Scientist: Which surface of the target does this binder cover? The target is lysozyme, and the binder is a 64-residue helical minibinder.

Target sequence: MANFDKSFERMFTNEGGFQNDPNDRGNWTSGVVGEGELKGTKMGISAMSYPNLDIANLTKGQVKTIYRTDWWDKHDIGSFPDVITYQLFDAAINHGFRRSVKMLQNAAGCKADGYVGPLTRIAVNDMDENDLLLNFLAERLVFMTHVPTWNLYGKGWAMRIAHNLKYGALDNDS

Starting binder: DEDREFFRQMLEVLDEDEREQAEAIYREAQAQGRTFADFIFSLPGDDDFLASLRILYRMMSPFR

This is the structural model for those sequences.
Amino acid sequence: MANFDKSFERMFTNEGGFQNDPNDRGNWTSGVVGEGELKGTKMGISAMSYPNLDIANLTKGQVKTIYRTDWWDKHDIGSFPDVITYQLFDAAINHGFRRSVKMLQNAAGCKADGYVGPLTRIAVNDMDENDLLLNFLAERLVFMTHVPTWNLYGKGWAMRIAHNLKYGALDNDS
Amino acid sequence: DEDREFFRQMLEVLDEDEREQAEAIYREAQAQGRTFADFIFSLPGDDDFLASLRILYRMMSPFR
């Protein structure tokens, strides 16, 4: 069963809360350091992406609503097989939806054009659940090893894939 | 020079179809006298390709 609440709690990493480092372009409403207003980032929601929000005063409930509306519902993530919904949600937030769809399409063995059409849904729904899950996480990991900053961030990115493998083991039992 | 090298590294990560679109965006940034980063983060809208480029840019940047 697709469950936004479960996926949100898994994805959510609300440790430090609010930060407004002036050297971080995401903290500026313009997306350019020194231009617009310095409003910061809280719980992964940035002033650059949401220039009209009161970032510093965001609650977890407001953040949850943003992720439900702008990611989960916008991209119809709950309509995919239960084994993959959390994984697709997490990937969309960390890589962008179009890139995550390409990874899913490669994992399912169909054309990786980044657009969810009928052929993509057929391929995803027809693939063995374990194969789909493992292939998708492999696609993510391979992609990340090719990013030039792997030497800086790769341990953290690999750890996230390891945690997601454990979540996949829980999800493929259904 | 730094902007051009960053963009070249981004192209190595992108798929063939993504490269064509990214190169078109890069040419537009140059025509406006702007760096690639400043240009893509200044654009309005909810285009999924642009959103993925912005996320990739931040993954590739040693500074946030």

Colleague: It covers a largely hydrophobic patch formed by the target's F143, V147, P148, Y153 and W157, a stretch from H95 to K102 that includes the positively charged R98 and R99, and a region around D24, R25, V32 and M48. The binder's fourth helix reaches all three. The structures and binding effects we discuss are inferred by computation, and none is an experimental observation.

Scientist: What does V13I do in the binder's first helix?

Colleague: V13 rests against target F143, and the edit is predicted to be harmless. Isoleucine keeps that contact and also reaches target P148, but the extra reach brings no clear advantage. The starting design remains the current lead, since only an improvement is carried forward.

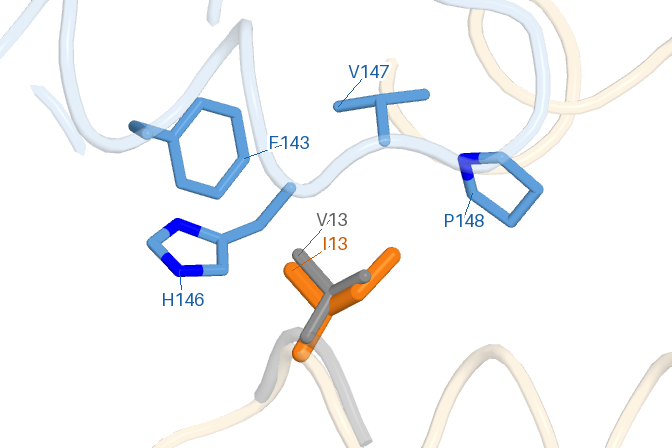
V13I is shown with the old side chain in gray, the new one in orange, and target F143, H146, V147 and P148 in blue. These views use one predicted model apiece and draw its polar contacts as dashes; the text counts only contacts that most of the models share.

Scientist: And R64N, at the binder's C-terminus?

Colleague: R64 only grazes target N23, D24 and R25. Predicted affinity is about the same. The asparagine lies against target Y153 instead, and binder F41 picks up target G31, so the end of the tail seems able to change partners at little cost.

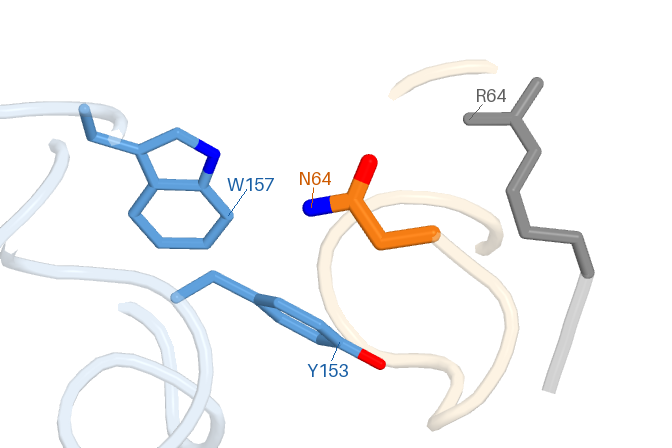
R64N is shown near target Y153 and W157, with the old binder laid onto the new pose.

Scientist: What about M59F, in the fourth helix?

Colleague: M59 nestles among target F143, V147 and W157, and its backbone hydrogen-bonds to target T149. The variant is a poorer predicted binder. Phenylalanine keeps W157 but otherwise shifts to target N94, H95 and M144, without the hydrogen bond. Contacts change elsewhere too: binder R34 gains a salt bridge to target E35, while binder D46 loses one to target K74. The rigid ring probably cannot settle where the flexible methionine does.

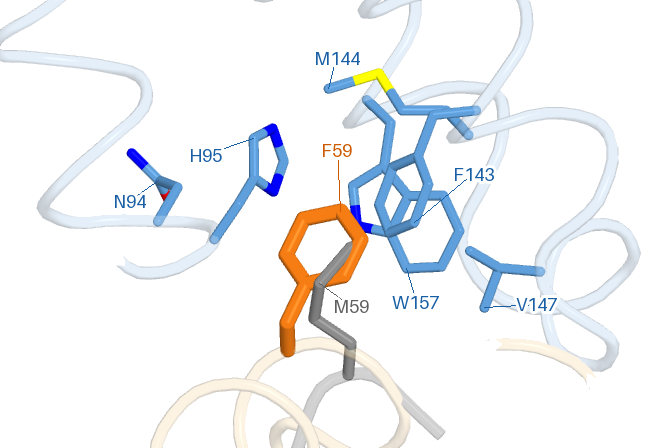
M59F is shown among target N94, H95, F143, M144, V147 and W157.

Scientist: How does D48L fare in the same helix?

Colleague: D48 has only glancing contact with target K74, H75, F97 and R98. The variant is level with the current lead by the score. Leucine still just skims the last three, so it probably buries too little surface to matter.

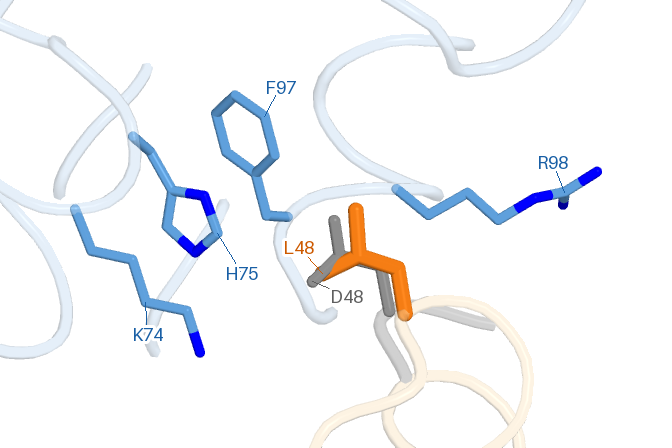
D48L is shown beside target K74, H75, F97 and R98.

Scientist: What happens with S61D, in the tail after that helix?

Colleague: S61 makes a backbone hydrogen bond to target Y153. Predicted affinity rises, and this variant becomes the current lead. Aspartate keeps the bond, while binder P62 gains contact with target T149 and binder F41 with target G31. The new side chain has no evident partner, so it may act by shaping the tail or through longer-range electrostatics. The contacts do not settle the reason.

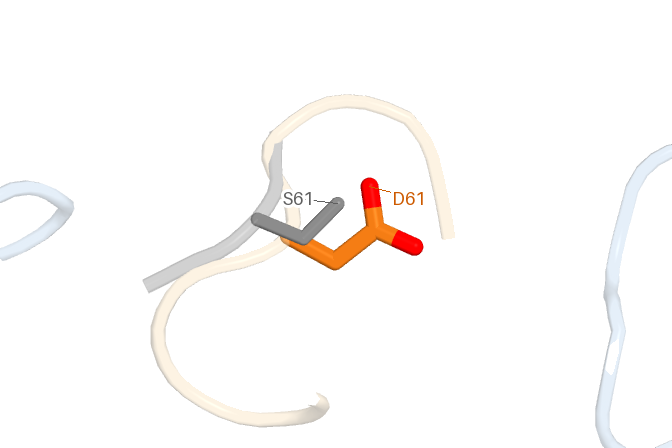
S61D is shown with no target residue close enough to be drawn.

Scientist: With S61D in place, what does Q9E do?

Colleague: Q9, in the first helix, leans on target P148. Predicted affinity holds steady. Glutamate has nearly the same shape and makes the same contact, which suggests that the added charge matters little here.

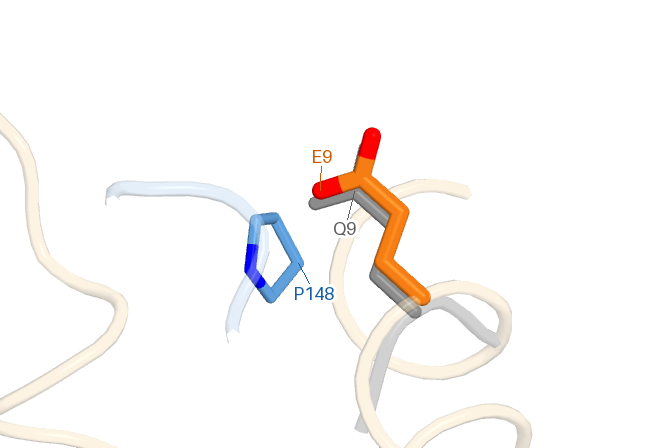
Q9E is shown next to target P148.

Scientist: And L14Y, in the loop after the first helix?

Colleague: L14 just brushes target R99. The edit is predicted to be harmful. Tyrosine engages R99 no more closely, and binder E18 loses a salt bridge that it makes to target R98 in the current lead. The larger ring may disturb the binder's own packing, though its target contacts explain little.

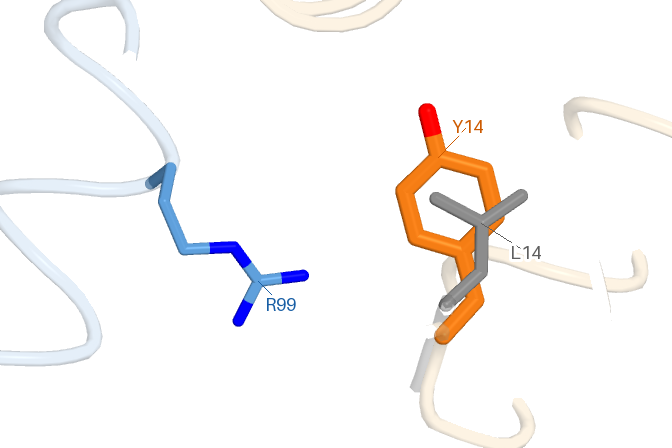
L14Y is shown near target R99.

Scientist: Back in the tail, what comes of P62F?

Colleague: P62 sits against target T149. The variant is inferior by the score. Phenylalanine keeps that contact, adds target L152 and has a backbone hydrogen bond to target Y153, so the contacts alone do not account for the result. One possibility is that proline's restricted backbone helps hold the tail in shape.

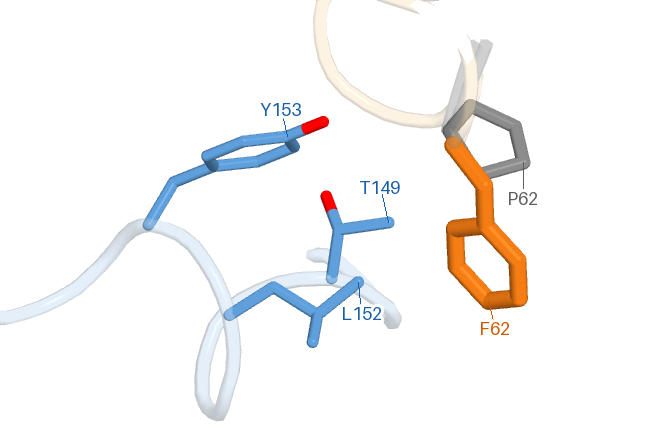
P62F is shown with target T149, L152 and Y153.

Scientist: What about reversing a charge with R34E?

Colleague: R34, in the loop before the third helix, lightly touches target V32. Predicted affinity falls. Glutamate finds no lasting partner, and binder D38 loses its own contact with V32. Repulsion from the target's nearby E35 is a plausible cause.

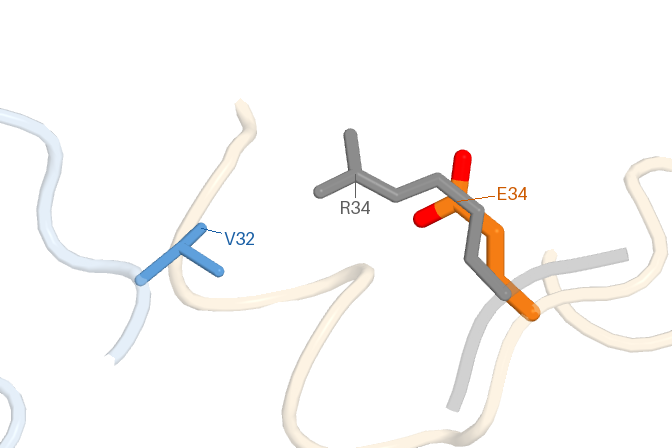
R34E is shown near target V32.

Scientist: How does L56W turn out, in the fourth helix?

Colleague: L56 makes only faint contact with target R99, F143 and V147. Predicted affinity is far lower. The variant cannot be placed on the target with confidence, so there are no reliable new contacts to describe. Leucine probably occupies a tight space between the basic stretch and the hydrophobic patch, with no room for tryptophan.

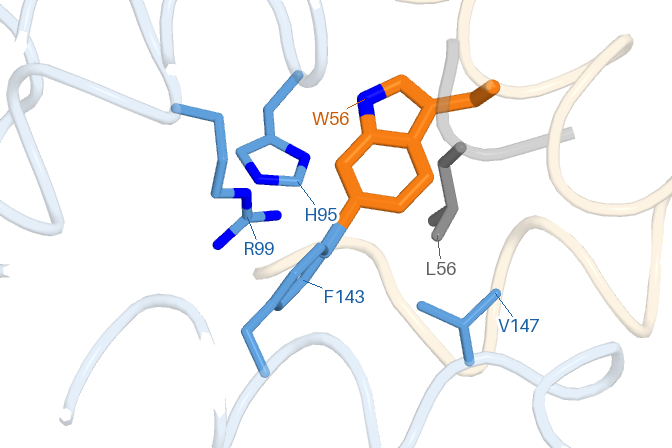
L56W is shown with target H95, R99, F143 and V147.

Scientist: And adding a hydroxyl with F63Y?

Colleague: F63, in the tail, grazes target Y153. The edit is predicted to be harmless. Tyrosine sits just as loosely, and its hydroxyl finds no partner on the target.

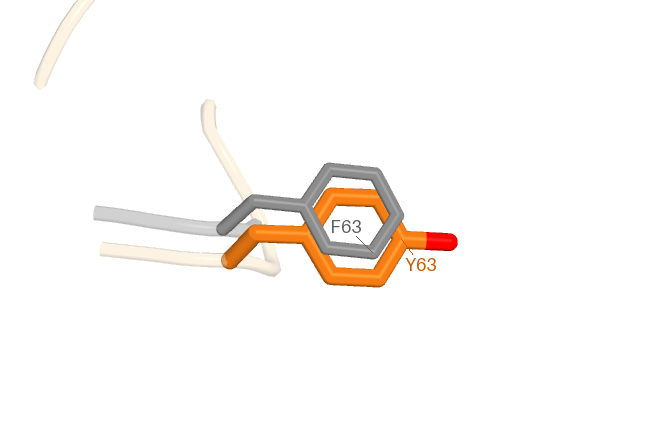
F63Y is shown without target residues, as none lies close enough.

Scientist: What does M59L do?

Colleague: It replaces the methionine that lies against target F143, V147 and W157, and the result is a poorer predicted binder. Leucine retains F143 and the backbone bond to target T149 but loses V147 and W157. A new salt bridge from binder E18 to target K102 does not make up the difference. Since both an aromatic and a branched replacement fall short, the site seems to favor methionine's long, flexible shape over hydrophobicity alone.

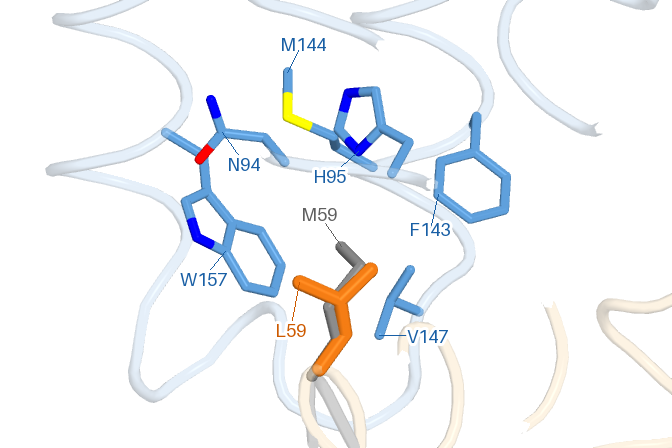
M59L is shown among target N94, H95, F143, M144, V147 and W157.

Scientist: What about D46E, in the loop before the fourth helix?

Colleague: D46 forms a salt bridge with target K74. Predicted affinity is essentially unchanged. The longer glutamate only brushes K74, and the bridge from binder E18 to target R98 also goes. Neither pair seems essential, which also makes that second bridge a weak explanation for L14Y.

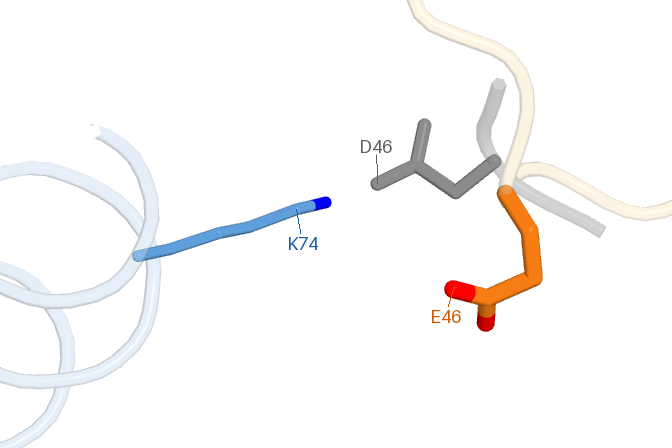
D46E is shown beside target K74.

Scientist: And S52D, within the fourth helix?

Colleague: S52 sits loosely by the target's run from H95 to R99. The edit is predicted to be helpful, and it joins S61D in the current lead. Aspartate presses against target G96, R98 and R99, hydrogen-bonds to the backbone of target F97 and R99, and bonds to R99 through its own backbone too. Binder E18 switches its bridge from target R98 to K102, and binder F49 loses contact with R98.

A target helix begins at F97. The first turn of a helix has unpaired backbone NH groups that suit a carboxylate, so the aspartate probably caps it, with the nearby arginines adding a favorable charge.

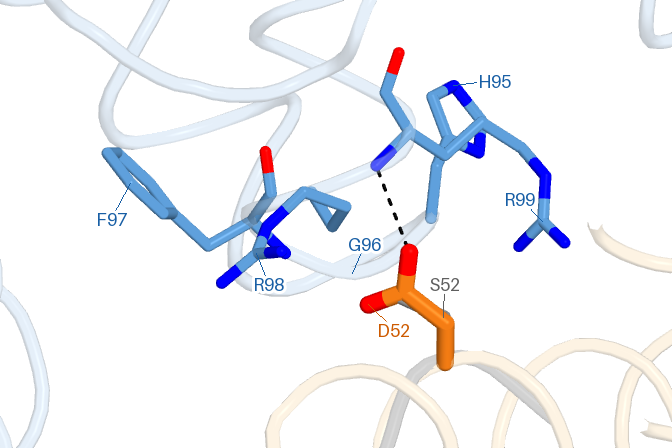
S52D is shown with target H95, G96, F97, R98 and R99.

Scientist: With both aspartates present, how does F63N fare?

Colleague: F63 still has only slight contact with target Y153. The variant is comparable by the score. Asparagine grazes the same residue, and with tyrosine also tolerated, this position appears not to depend on a particular side chain.

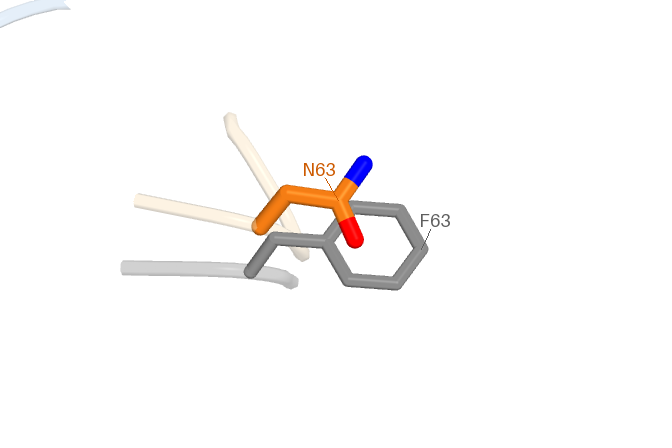
F63N is shown with no target residue within drawing distance.

Scientist: What happens with T35S, just before the third helix?

Colleague: T35 has no stable contact with the target, and predicted affinity stays about where it is. Serine has none either. Binder F41 loses its contact with target G31, which suggests that this contact is not the main reason for the predicted gain from S61D.

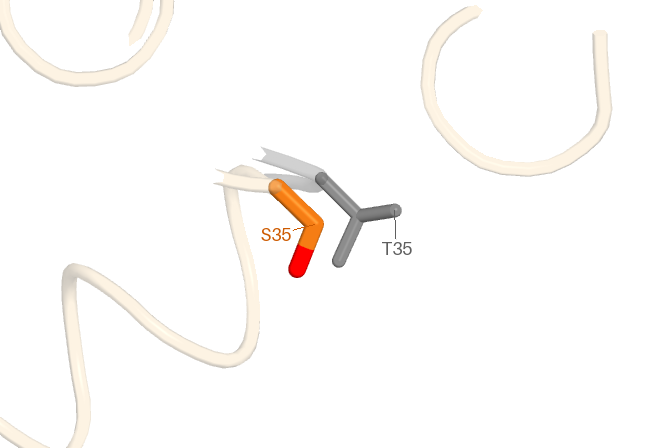
T35S is shown with no target residue near enough to appear.

Scientist: What about removing a side chain with R58G?

Colleague: R58, in the fourth helix, pairs with target D24 in a salt bridge. The edit is predicted to be harmless. Glycine makes no steady contact, so that bridge appears dispensable. Glycine does generally destabilize helices, but no cost shows in this prediction.

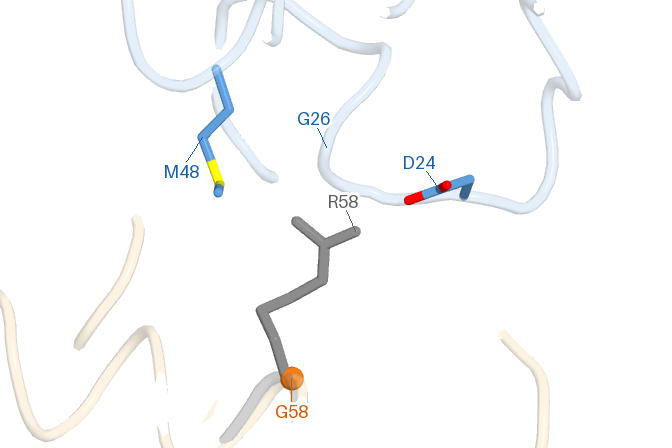
R58G is shown near target D24, G26 and M48.

Scientist: And I55N, one helical turn from binder D52?

Colleague: I55 rests on target H95. Predicted affinity is lower. Asparagine still touches H95, but binder D52 loses its contact with target G96 and its bond to the backbone of target F97, while gaining a salt bridge to target R98. Among other shifts, binder R58 loses target D24, though R58G suggests that matters little. The hydrophobic isoleucine probably seats the helix so that D52 meets the target backbone properly.

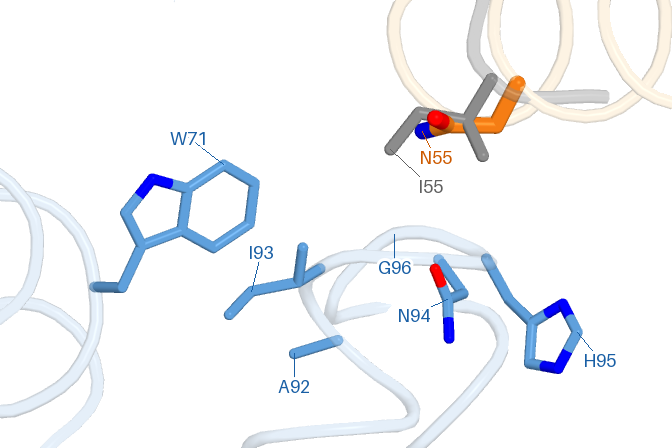
I55N is shown among target W71, A92, I93, N94, H95 and G96.

Scientist: What does G45P do, in the loop after the third helix?

Colleague: G45 has no persistent partner on the target. The variant is an equally good predicted binder, or nearly so. Proline has no partner either, and binder Q9 slips off target P148 without evident cost. The loop seems to tolerate a stiffer backbone.

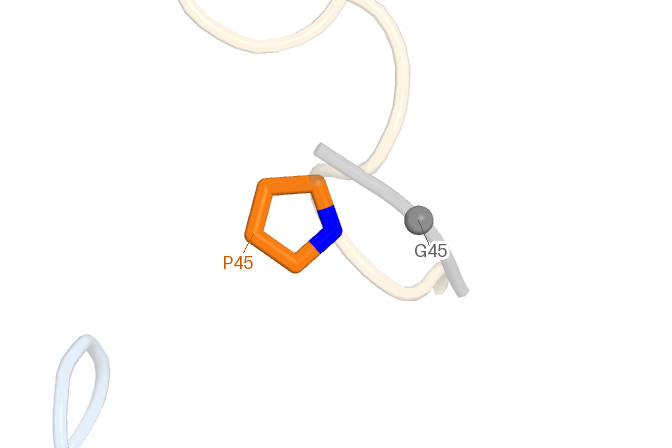
G45P is shown with the old binder laid onto the new pose and no target residue close enough to be drawn.

Scientist: Which design is best overall?

Colleague: S52D+S61D. It is a better predicted binder than the starting design, and its interface is modelled with confidence.

Final binder: DEDREFFRQMLEVLDEDEREQAEAIYREAQAQGRTFADFIFSLPGDDDFLADLRILYRMMDPFR

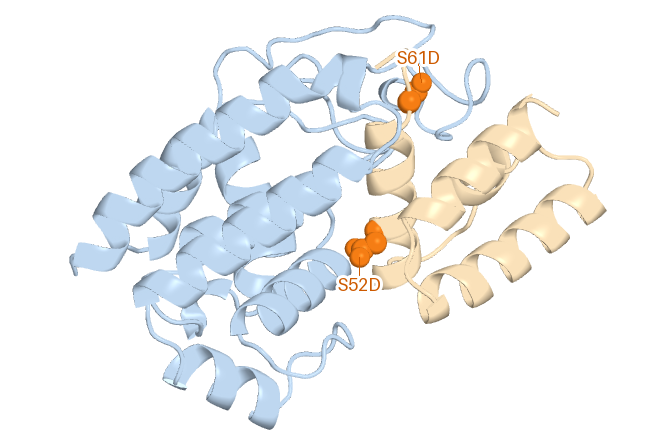
The whole final complex is shown with the target in pale blue, the binder in pale orange, and the side chains of S52D+S61D as orange spheres.

Scientist: So what does this target want from a binder?

Colleague: The predictions favor an interface built on the binder's fourth helix. That means aspartate at 52 to meet the backbone of target F97 and R99, a hydrophobic side chain such as isoleucine at 55 against target H95, and methionine at 59 against target F143, V147 and W157. In the tail, they favor aspartate at 61 and proline at 62, where the binder's backbone bonds to target Y153.

Around that core, binder D15, D17 and E18 pair with the target's R99 and K102, and binder D38 and F41 cover target R25, although no variant tests those positions. The salt bridges from binder 46 and 58 appear expendable, and the edits at 9, 13, 35, 45, 48, 63 and 64 make little predicted difference.

The predictions argue most strongly against tryptophan at binder 56. They also disfavor tyrosine at 14, glutamate at 34, asparagine at 55, leucine or phenylalanine at 59, and phenylalanine at 62. On this surface they favor a well-placed side chain over a larger one, and a position with little target contact is not always free to change.